The target is a GYD domain-containing protein from an unclassified Tardiphaga, and the sequence used may be one domain of it. The site is a mostly helical surface that mixes nonpolar and charged side chains, and the binder is a 118-residue nanobody.

Target sequence: MLPAFNEQLAIQAKLNMLLGAEAYDALFLGFECGVIFEDVVHVYVPSADAAIAISIAYPKQVAQAVAGVMKLPISDVHVLPRNYSDV

Starting nanobody: QVQLVESGGGLVQAGGSLRLSCAASGSSGRIGVPGWYRQAPGKQRDFLAVILTSGRAVYADSVKGRFTISRDNAKNTAYLQMNSLKVEDTAVYYCAASLSGELFYIYWGQGTQVTVSS

Computed backbone of the complex, before any changes:
């Protein structure tokens, strides 16, 4: 399952609310929720640094935001850089 | 194989300060993005801080203004400066880090005890 455009915006807004603008702006600019399959969600940000930092700091908040908007259980989150090398 | 090693924990009086260190052991690669967690007895692990390679840091609200994450690339070491310590800061403190050039692996240390007495 892939979130629709309105669902993408709602997930981003919920993350901003959960984390506050400072943390959101540091780590989640350019965030996009990808495919949800068997309670696992793949999410993307432009930077490998930010992907790692989110995996350390906020995996539960990402799961909460996605689950709340999509009305699906989320048990695991994979945070990935958006198909780009870290040059 | 990579091992993260925390140091600098111990006993400190409330209002005091400690600096924790996290280093990669052996000839392992360079620390990429480090962060700190803690776990008090009977509680879940709490995120504390993470610092990007740009130097931009993100803190949990509970420690903002009291704790500072930093890194020294020449020493391949991350630090957590903890000021104005409170009894409720008593916990085992863990570092976590990626290594430069590795995207999918977060390494964890074994933890260092911090005890804040009143």
């Amino acid at each position: 399952m892939l979130p629709a455009f309105n669902e993408q915006l709602a997930i981003q807004a919920k993350l901003n609310m959960l984390l506050g603008a400072e943390a959101y702006d540091a780590l989640f600019l350019g965030f996009e929720c990808g495919v949800i399959f068997e309670d696992v969600v793949h999410v993307y940000v432009p930077s490998a640094d930010a992907a790692i930092a989110i995996s350390i700091a906020y995996p539960k908040q990402v799961a909460q935001a996605v689950a709340g908007v999509m009305k699906l259980p989320i048990s695991d989150v994979h945070v990935l850089p958006r198909n780009y090398s870290d040059v | 194989q990579v091992q993260l090693v925390e140091s600098g924990g111990g006993l400190v009086q409330a209002g005091g300060s400690l600096r924790l260190s996290c280093a990669a052991s052996g000839s392992s690669g360079r620390i990429g993005v480090p962060g700190w967690y803690r776990q008090a007895p009977g509680k879940q692990r709490d995120f504390l801080a993470v610092i990007l390679t740009s130097g931009r840091a993100v803190y949990a609200d509970s420690v903002k203004g009291r704790f500072t994450i930093s890194r020294d690339n020449a020493k391949n070491t991350a630090y957590l400066q903890m000021n104005s310590l409170k009894v409720e800061d008593t916990a085992v403190y863990y570092c976590a880090a990626s290594l430069s050039g590795e995207l999918f692996y977060i390494y964890w240390g074994q933890g260092t005890q911090v005890t804040v007495s009143s």

All structures and binding effects described here come from computation, not experiment. Numbering is sequential along each chain rather than by an antibody scheme. Substitutions are always in the binder, and each design is built on and compared with the current lead, initially the starting nanobody.

The first design has serine in place of Gly29 (CDR1), which has no stable target contact, and aspartate in place of Ser54 (CDR2), which grazes target Asp49. The pair is predicted to be affinity-neutral. Both positions remain peripheral, which may explain the tolerance, although binder Arg56 loses contact with target Ala26.

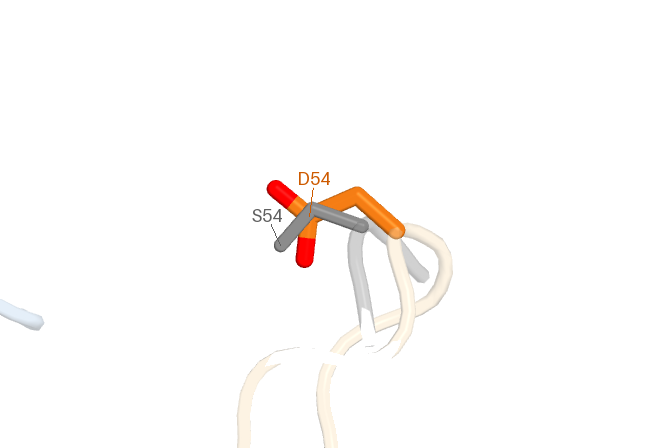
Aspartate in place of Ser54, with no target residue near enough to draw; close-ups show old side chains in gray, new ones in orange and the target in blue. Dashes in these pictures mark polar contacts in a single prediction; some don't hold up in repeat predictions, and the text doesn't count them.

The next design has arginine in place of Ser98, a CDR3 residue resting against target Ile52. The computed result is far worse, with no reliable bound arrangement. A long, charged side chain probably fits poorly beside this nonpolar residue.

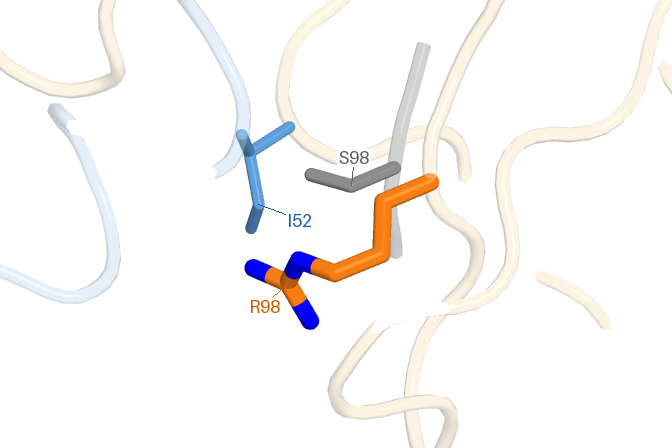
Arginine in place of Ser98, with target Ile52.

Glycine in place of Val58 alters a CDR2 residue that contacts target Ala23, Leu27 and Tyr58. Computationally, this binder compares very unfavorably with the current lead and cannot be placed with confidence. Removing the side chain presumably leaves that hydrophobic patch uncovered and may loosen the backbone.

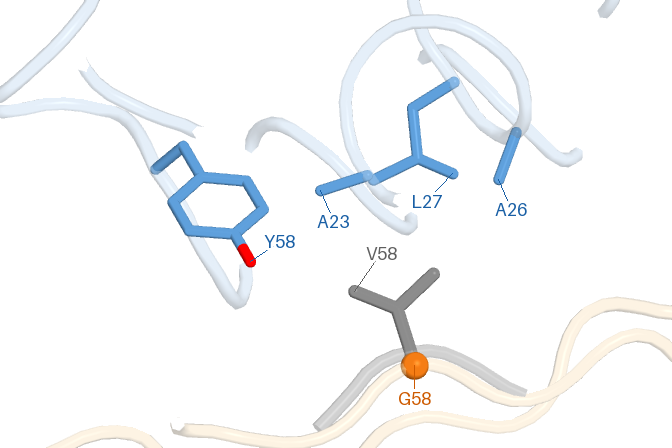
Glycine in place of Val58, with target Ala23, Ala26, Leu27 and Tyr58.

Leucine in place of Ser98 puts a nonpolar side chain beside target Ile52. The modelled interface is much worse, and no dependable complex emerges. Since leucine shares arginine's outcome without its charge, limited space is a plausible cause.

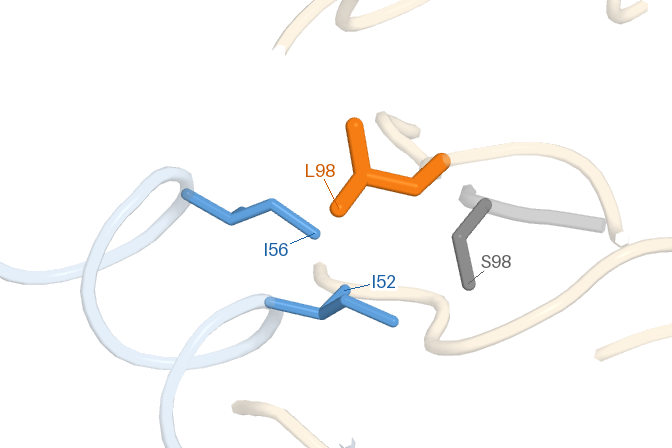
Leucine in place of Ser98, with target Ile52 and Ile56.

Isoleucine in place of Leu52 reshapes a CDR2 side chain lying against target Leu27 and Asp49. The model estimates essentially unchanged binding. The isoleucine keeps only the Asp49 contact, suggesting that reaching Leu27 from here is dispensable.

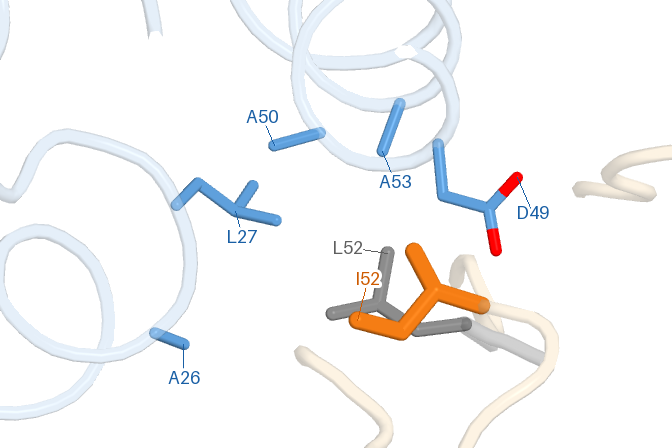
Isoleucine in place of Leu52, with target Leu27, Asp49 and Ala53.

Another design combines leucine in place of Tyr59 (CDR2) with tyrosine in place of Leu103 (CDR3). The old residues only brush the target, the former at Tyr58 and the latter at Ile52 and Pro81. The pair seems not to matter for predicted binding. Leu59 has no lasting contact, while Tyr103 meets target Ala48, apparently without net benefit.

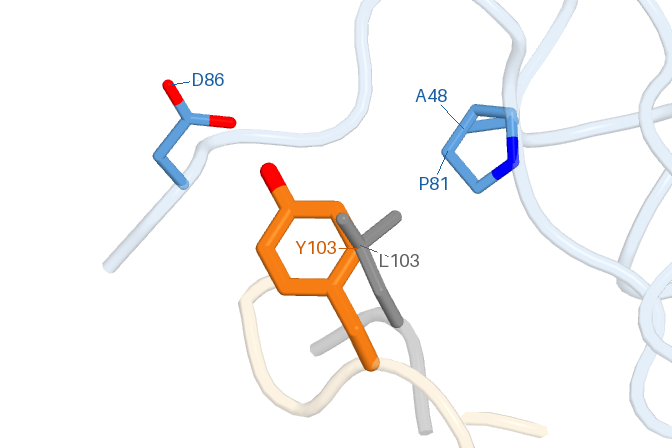
Tyrosine in place of Leu103, with target Ala48, Pro81 and Asp86.

Arginine in place of Ile106 changes a CDR3 residue seated against target Ile56. The substitution is predicted to be strongly affinity-reducing, leaving the bound geometry uncertain. It likely exchanges a well-matched hydrocarbon contact for a charge that is costly to bury.

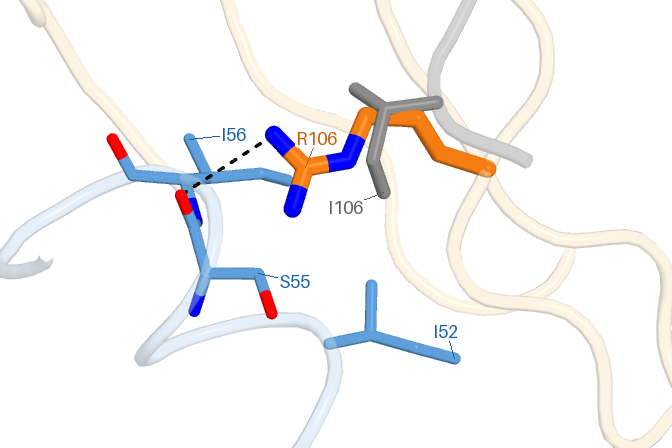
Arginine in place of Ile106, with target Ile52, Ser55 and Ile56.

Threonine in place of Val33 adds a hydroxyl where CDR1 meets target Asp49, Ile52 and Ala53. The computed comparison shows no real difference. The similarly shaped threonine still contacts Ile52 and Ala53 and now hydrogen-bonds to Asp49, perhaps just repaying the cost of taking the hydroxyl out of water.

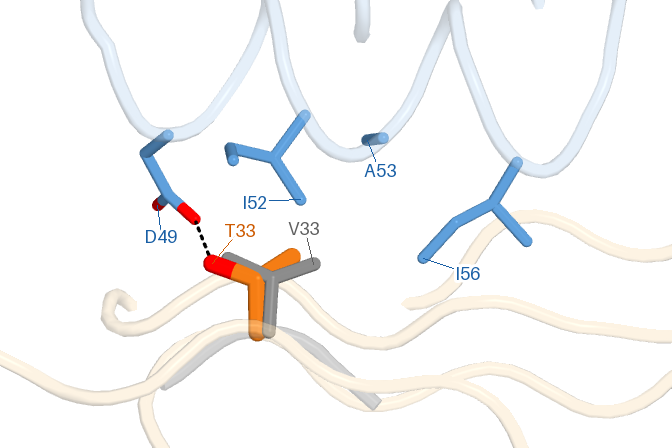
Threonine in place of Val33, with target Asp49, Ile52 and Ala53.

Leucine in place of Val33, together with phenylalanine in place of Ser98, enlarges two side chains that touch target Ile52. In the calculations, this binder falls far below the current lead and finds no convincing placement. Crowding is likely, but the share due to each substitution is unknown.

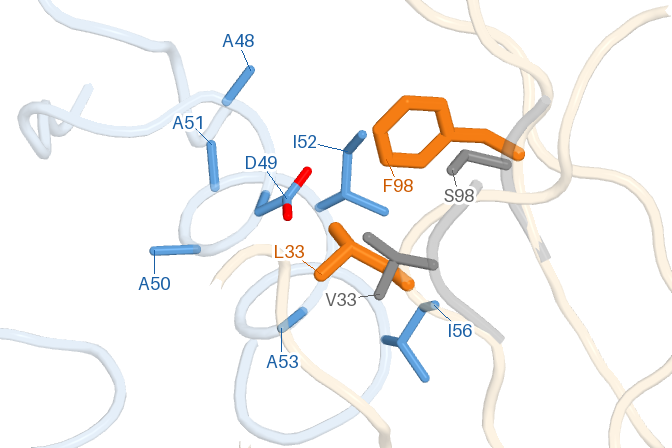
Leucine in place of Val33 and phenylalanine in place of Ser98, with target Asp49, Ile52 and Ala53.

The following design has glutamate in place of Gly35, a CDR1 residue just within reach of target Ile56, and glycine in place of Ser98, beside target Ile52. Its predicted interface is much poorer, with no trustworthy geometry. Either an acid near nonpolar surface or the loss of the serine side chain could be responsible.

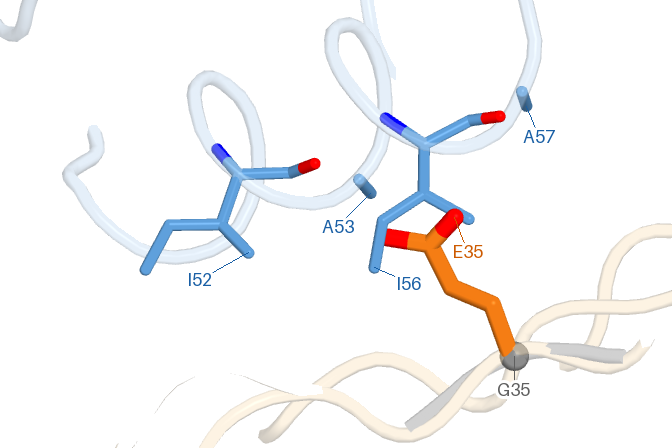
Glutamate in place of Gly35, with target Ile52, Ala53, Ile56 and Ala57.

Proline in place of Leu103 changes the CDR3 residue that skims target Ile52 and Pro81. The model estimates that it boosts binding, and this design becomes the current lead. Pro103 has no persistent target contact, so direct interactions do not explain the gain. Its ring may hold the loop in a favorable shape.

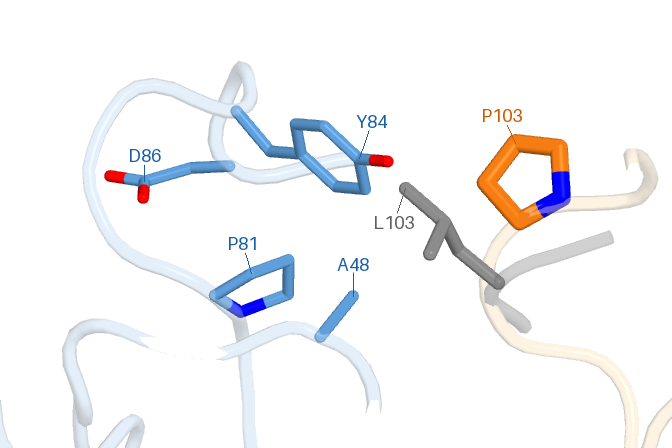
Proline in place of Leu103, with target Ala48, Pro81, Tyr84 and Asp86.

Alanine in place of Ser98 removes only the hydroxyl from the residue adjoining target Ile52. This seems to hurt predicted binding. The Ile52 contact persists and binder Phe104 gains one with target Tyr84, but binder Ala96 loses target Ile56. Size alone therefore cannot explain the preference for serine, whose hydroxyl may help organize CDR3.

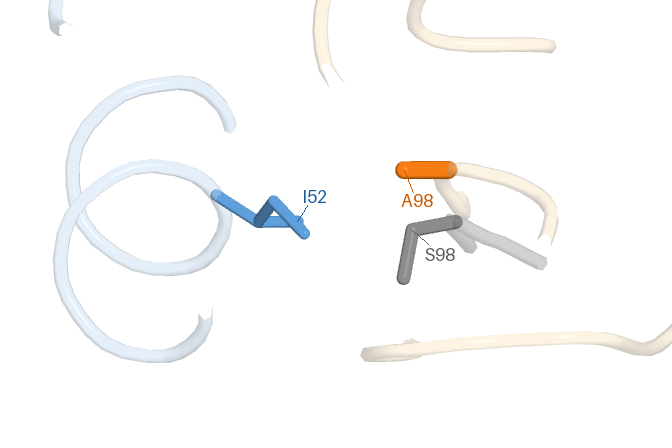
Alanine in place of Ser98, with target Ile52.

Aspartate in place of Gly35 introduces an acid at the marginal contact with target Ile56, this time as a single substitution. It is predicted to reduce affinity sharply, and no reliable complex results. As in the glutamate design, the position may lack room for a side chain, tolerance for a charge, or both.

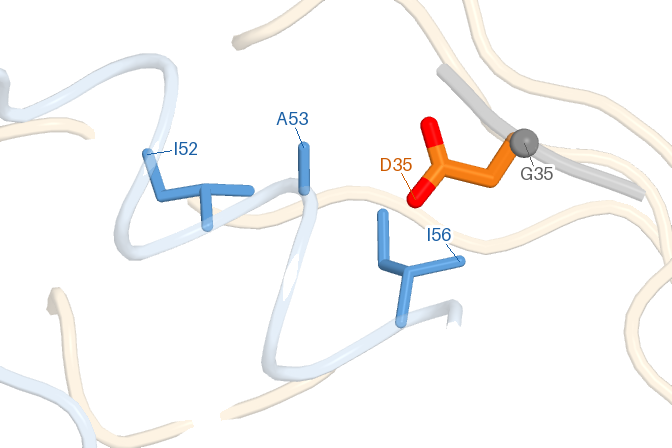
Aspartate in place of Gly35, with target Ile52, Ala53 and Ile56.

Threonine in place of Val33, next to target Asp49, Ile52 and Ala53, is now tested on the Pro103 background. The computed verdict is no difference. The hydrogen bond to Asp49 reappears and the other contacts hold, so shape seems to count for more here than polarity.

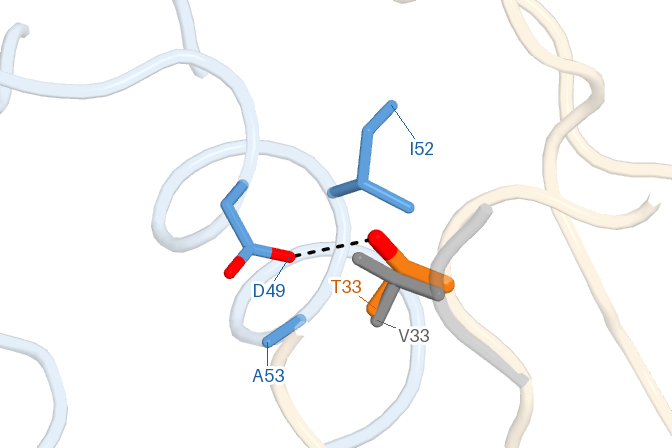
Threonine in place of Val33, with target Asp49, Ile52 and Ala53.

A further design pairs aspartate in place of Gly29, which stands clear of the target, with isoleucine in place of Phe104, a CDR3 residue against target Leu80 and Pro81. Computationally, it binds more favorably and becomes the current lead, retaining Pro103. Asp29 makes no stable contact, Ile104 keeps only Pro81, and framework Tyr37 loses both its packing against target Ile56 and its hydrogen bond to that residue's backbone. These contacts do not account for the improvement, and neither substitution can be credited alone.

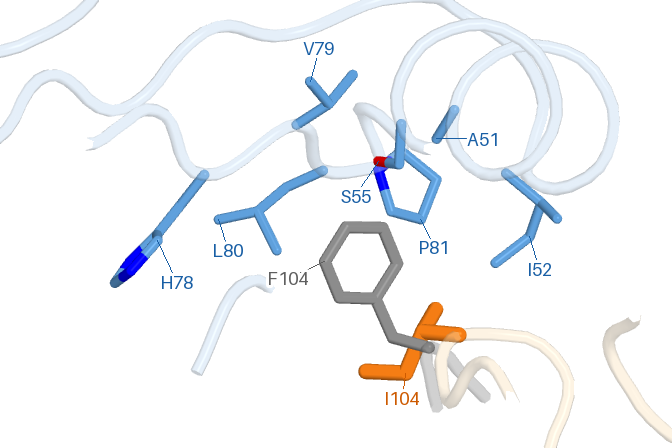
Isoleucine in place of Phe104, with target Ile52, Leu80 and Pro81.

Arginine in place of Tyr105 alters a CDR3 residue that lightly touches target Ile52. The modelled interface is worse than that of the current lead. The arginine makes the same light contact, so the cause is unclear, though the aromatic ring may support the loop.

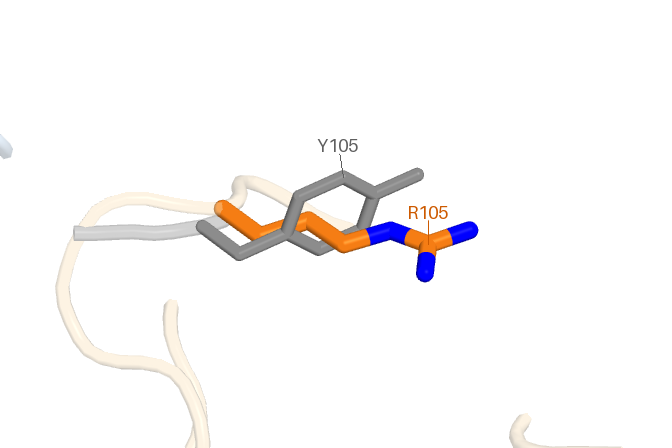
Arginine in place of Tyr105, with no target residue near enough to draw.

Alanine in place of Pro34 changes a CDR1 residue that grazes target Ile56. The model estimates improved binding, and the design is carried forward as the current lead. Ala34 has no steady contact, and binder Ile106 loses one with target Ser55. The benefit may be indirect, with a freer backbone letting neighboring residues settle.

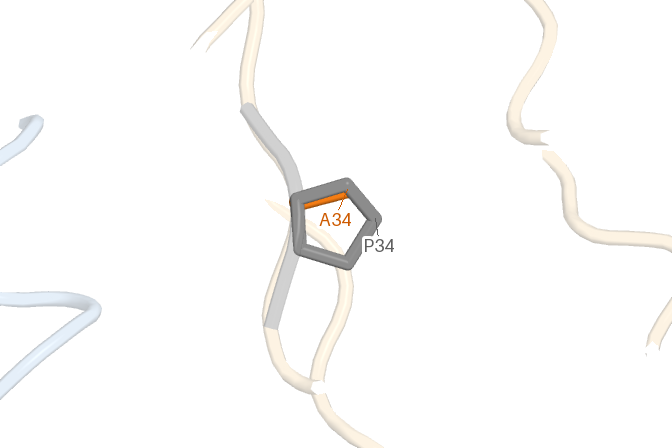
Alanine in place of Pro34, with no target residue near enough to draw.

Leucine in place of Arg56 removes a charge from the CDR2 position lying against target Ala26. It seems to have little bearing on predicted binding, and the current lead stands. The leucine preserves the Ala26 contact, while binder Ile104 loses target Tyr84. The arginine's charge is apparently not required.

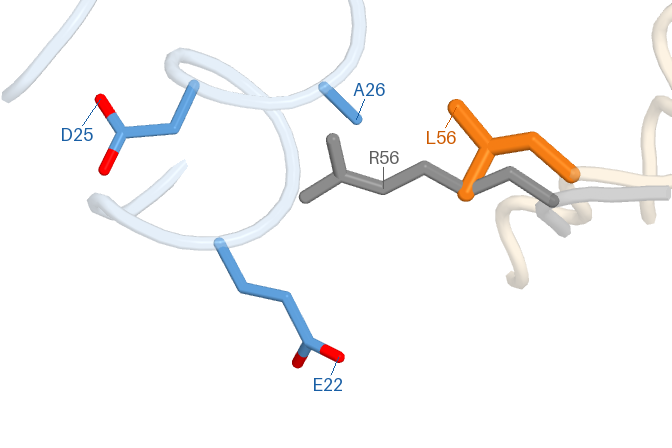
Leucine in place of Arg56, with target Glu22, Asp25 and Ala26.

The best design overall carries Asp29, Ala34, Pro103 and Ile104. It has a confidently modelled interface and is predicted to bind far better than the starting nanobody.

Final sequence: QVQLVESGGGLVQAGGSLRLSCAASGSSDRIGVAGWYRQAPGKQRDFLAVILTSGRAVYADSVKGRFTISRDNAKNTAYLQMNSLKVEDTAVYYCAASLSGEPIYIYWGQGTQVTVSS

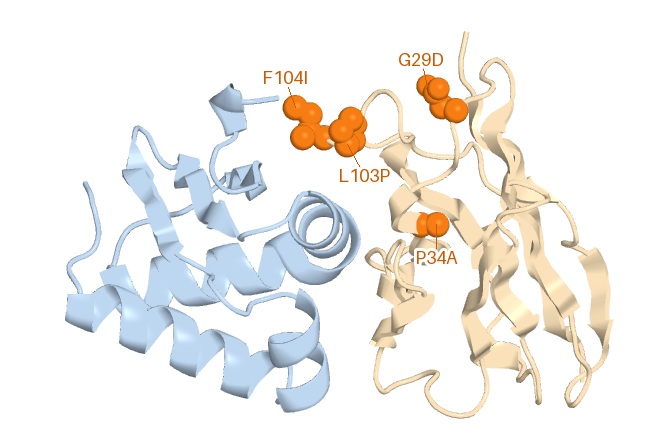
The final complex, with the target in pale blue, the binder in pale orange and side chains that differ from the start as orange spheres.

For this target, the predictions favor close nonpolar coverage of the helix bearing Ile52, Ala53 and Ile56. The binder supplies valine at 33, where threonine also serves, serine at 98 and isoleucine at 106, joined by Val50, Ala96 and Trp108. Binder Val58 covers the target's Ala23, Leu27 and Tyr58 patch, with binder Phe47 and Leu52 alongside, and binder Ile104 reaches target Pro81 and Tyr84. Hydrogen bonds from binder Thr53 to target Asp49 and binder Gln44 to target Lys60, and a salt bridge from binder Lys64 to target Glu22, complete the interface, although none is tested by substitution.

The predictions also favor proline at binder position 103 and alanine at 34, probably through backbone shape rather than added contact. They argue against replacing Ser98, placing an acid at Gly35, putting arginine at 105 or 106, and stripping the side chain from Val58.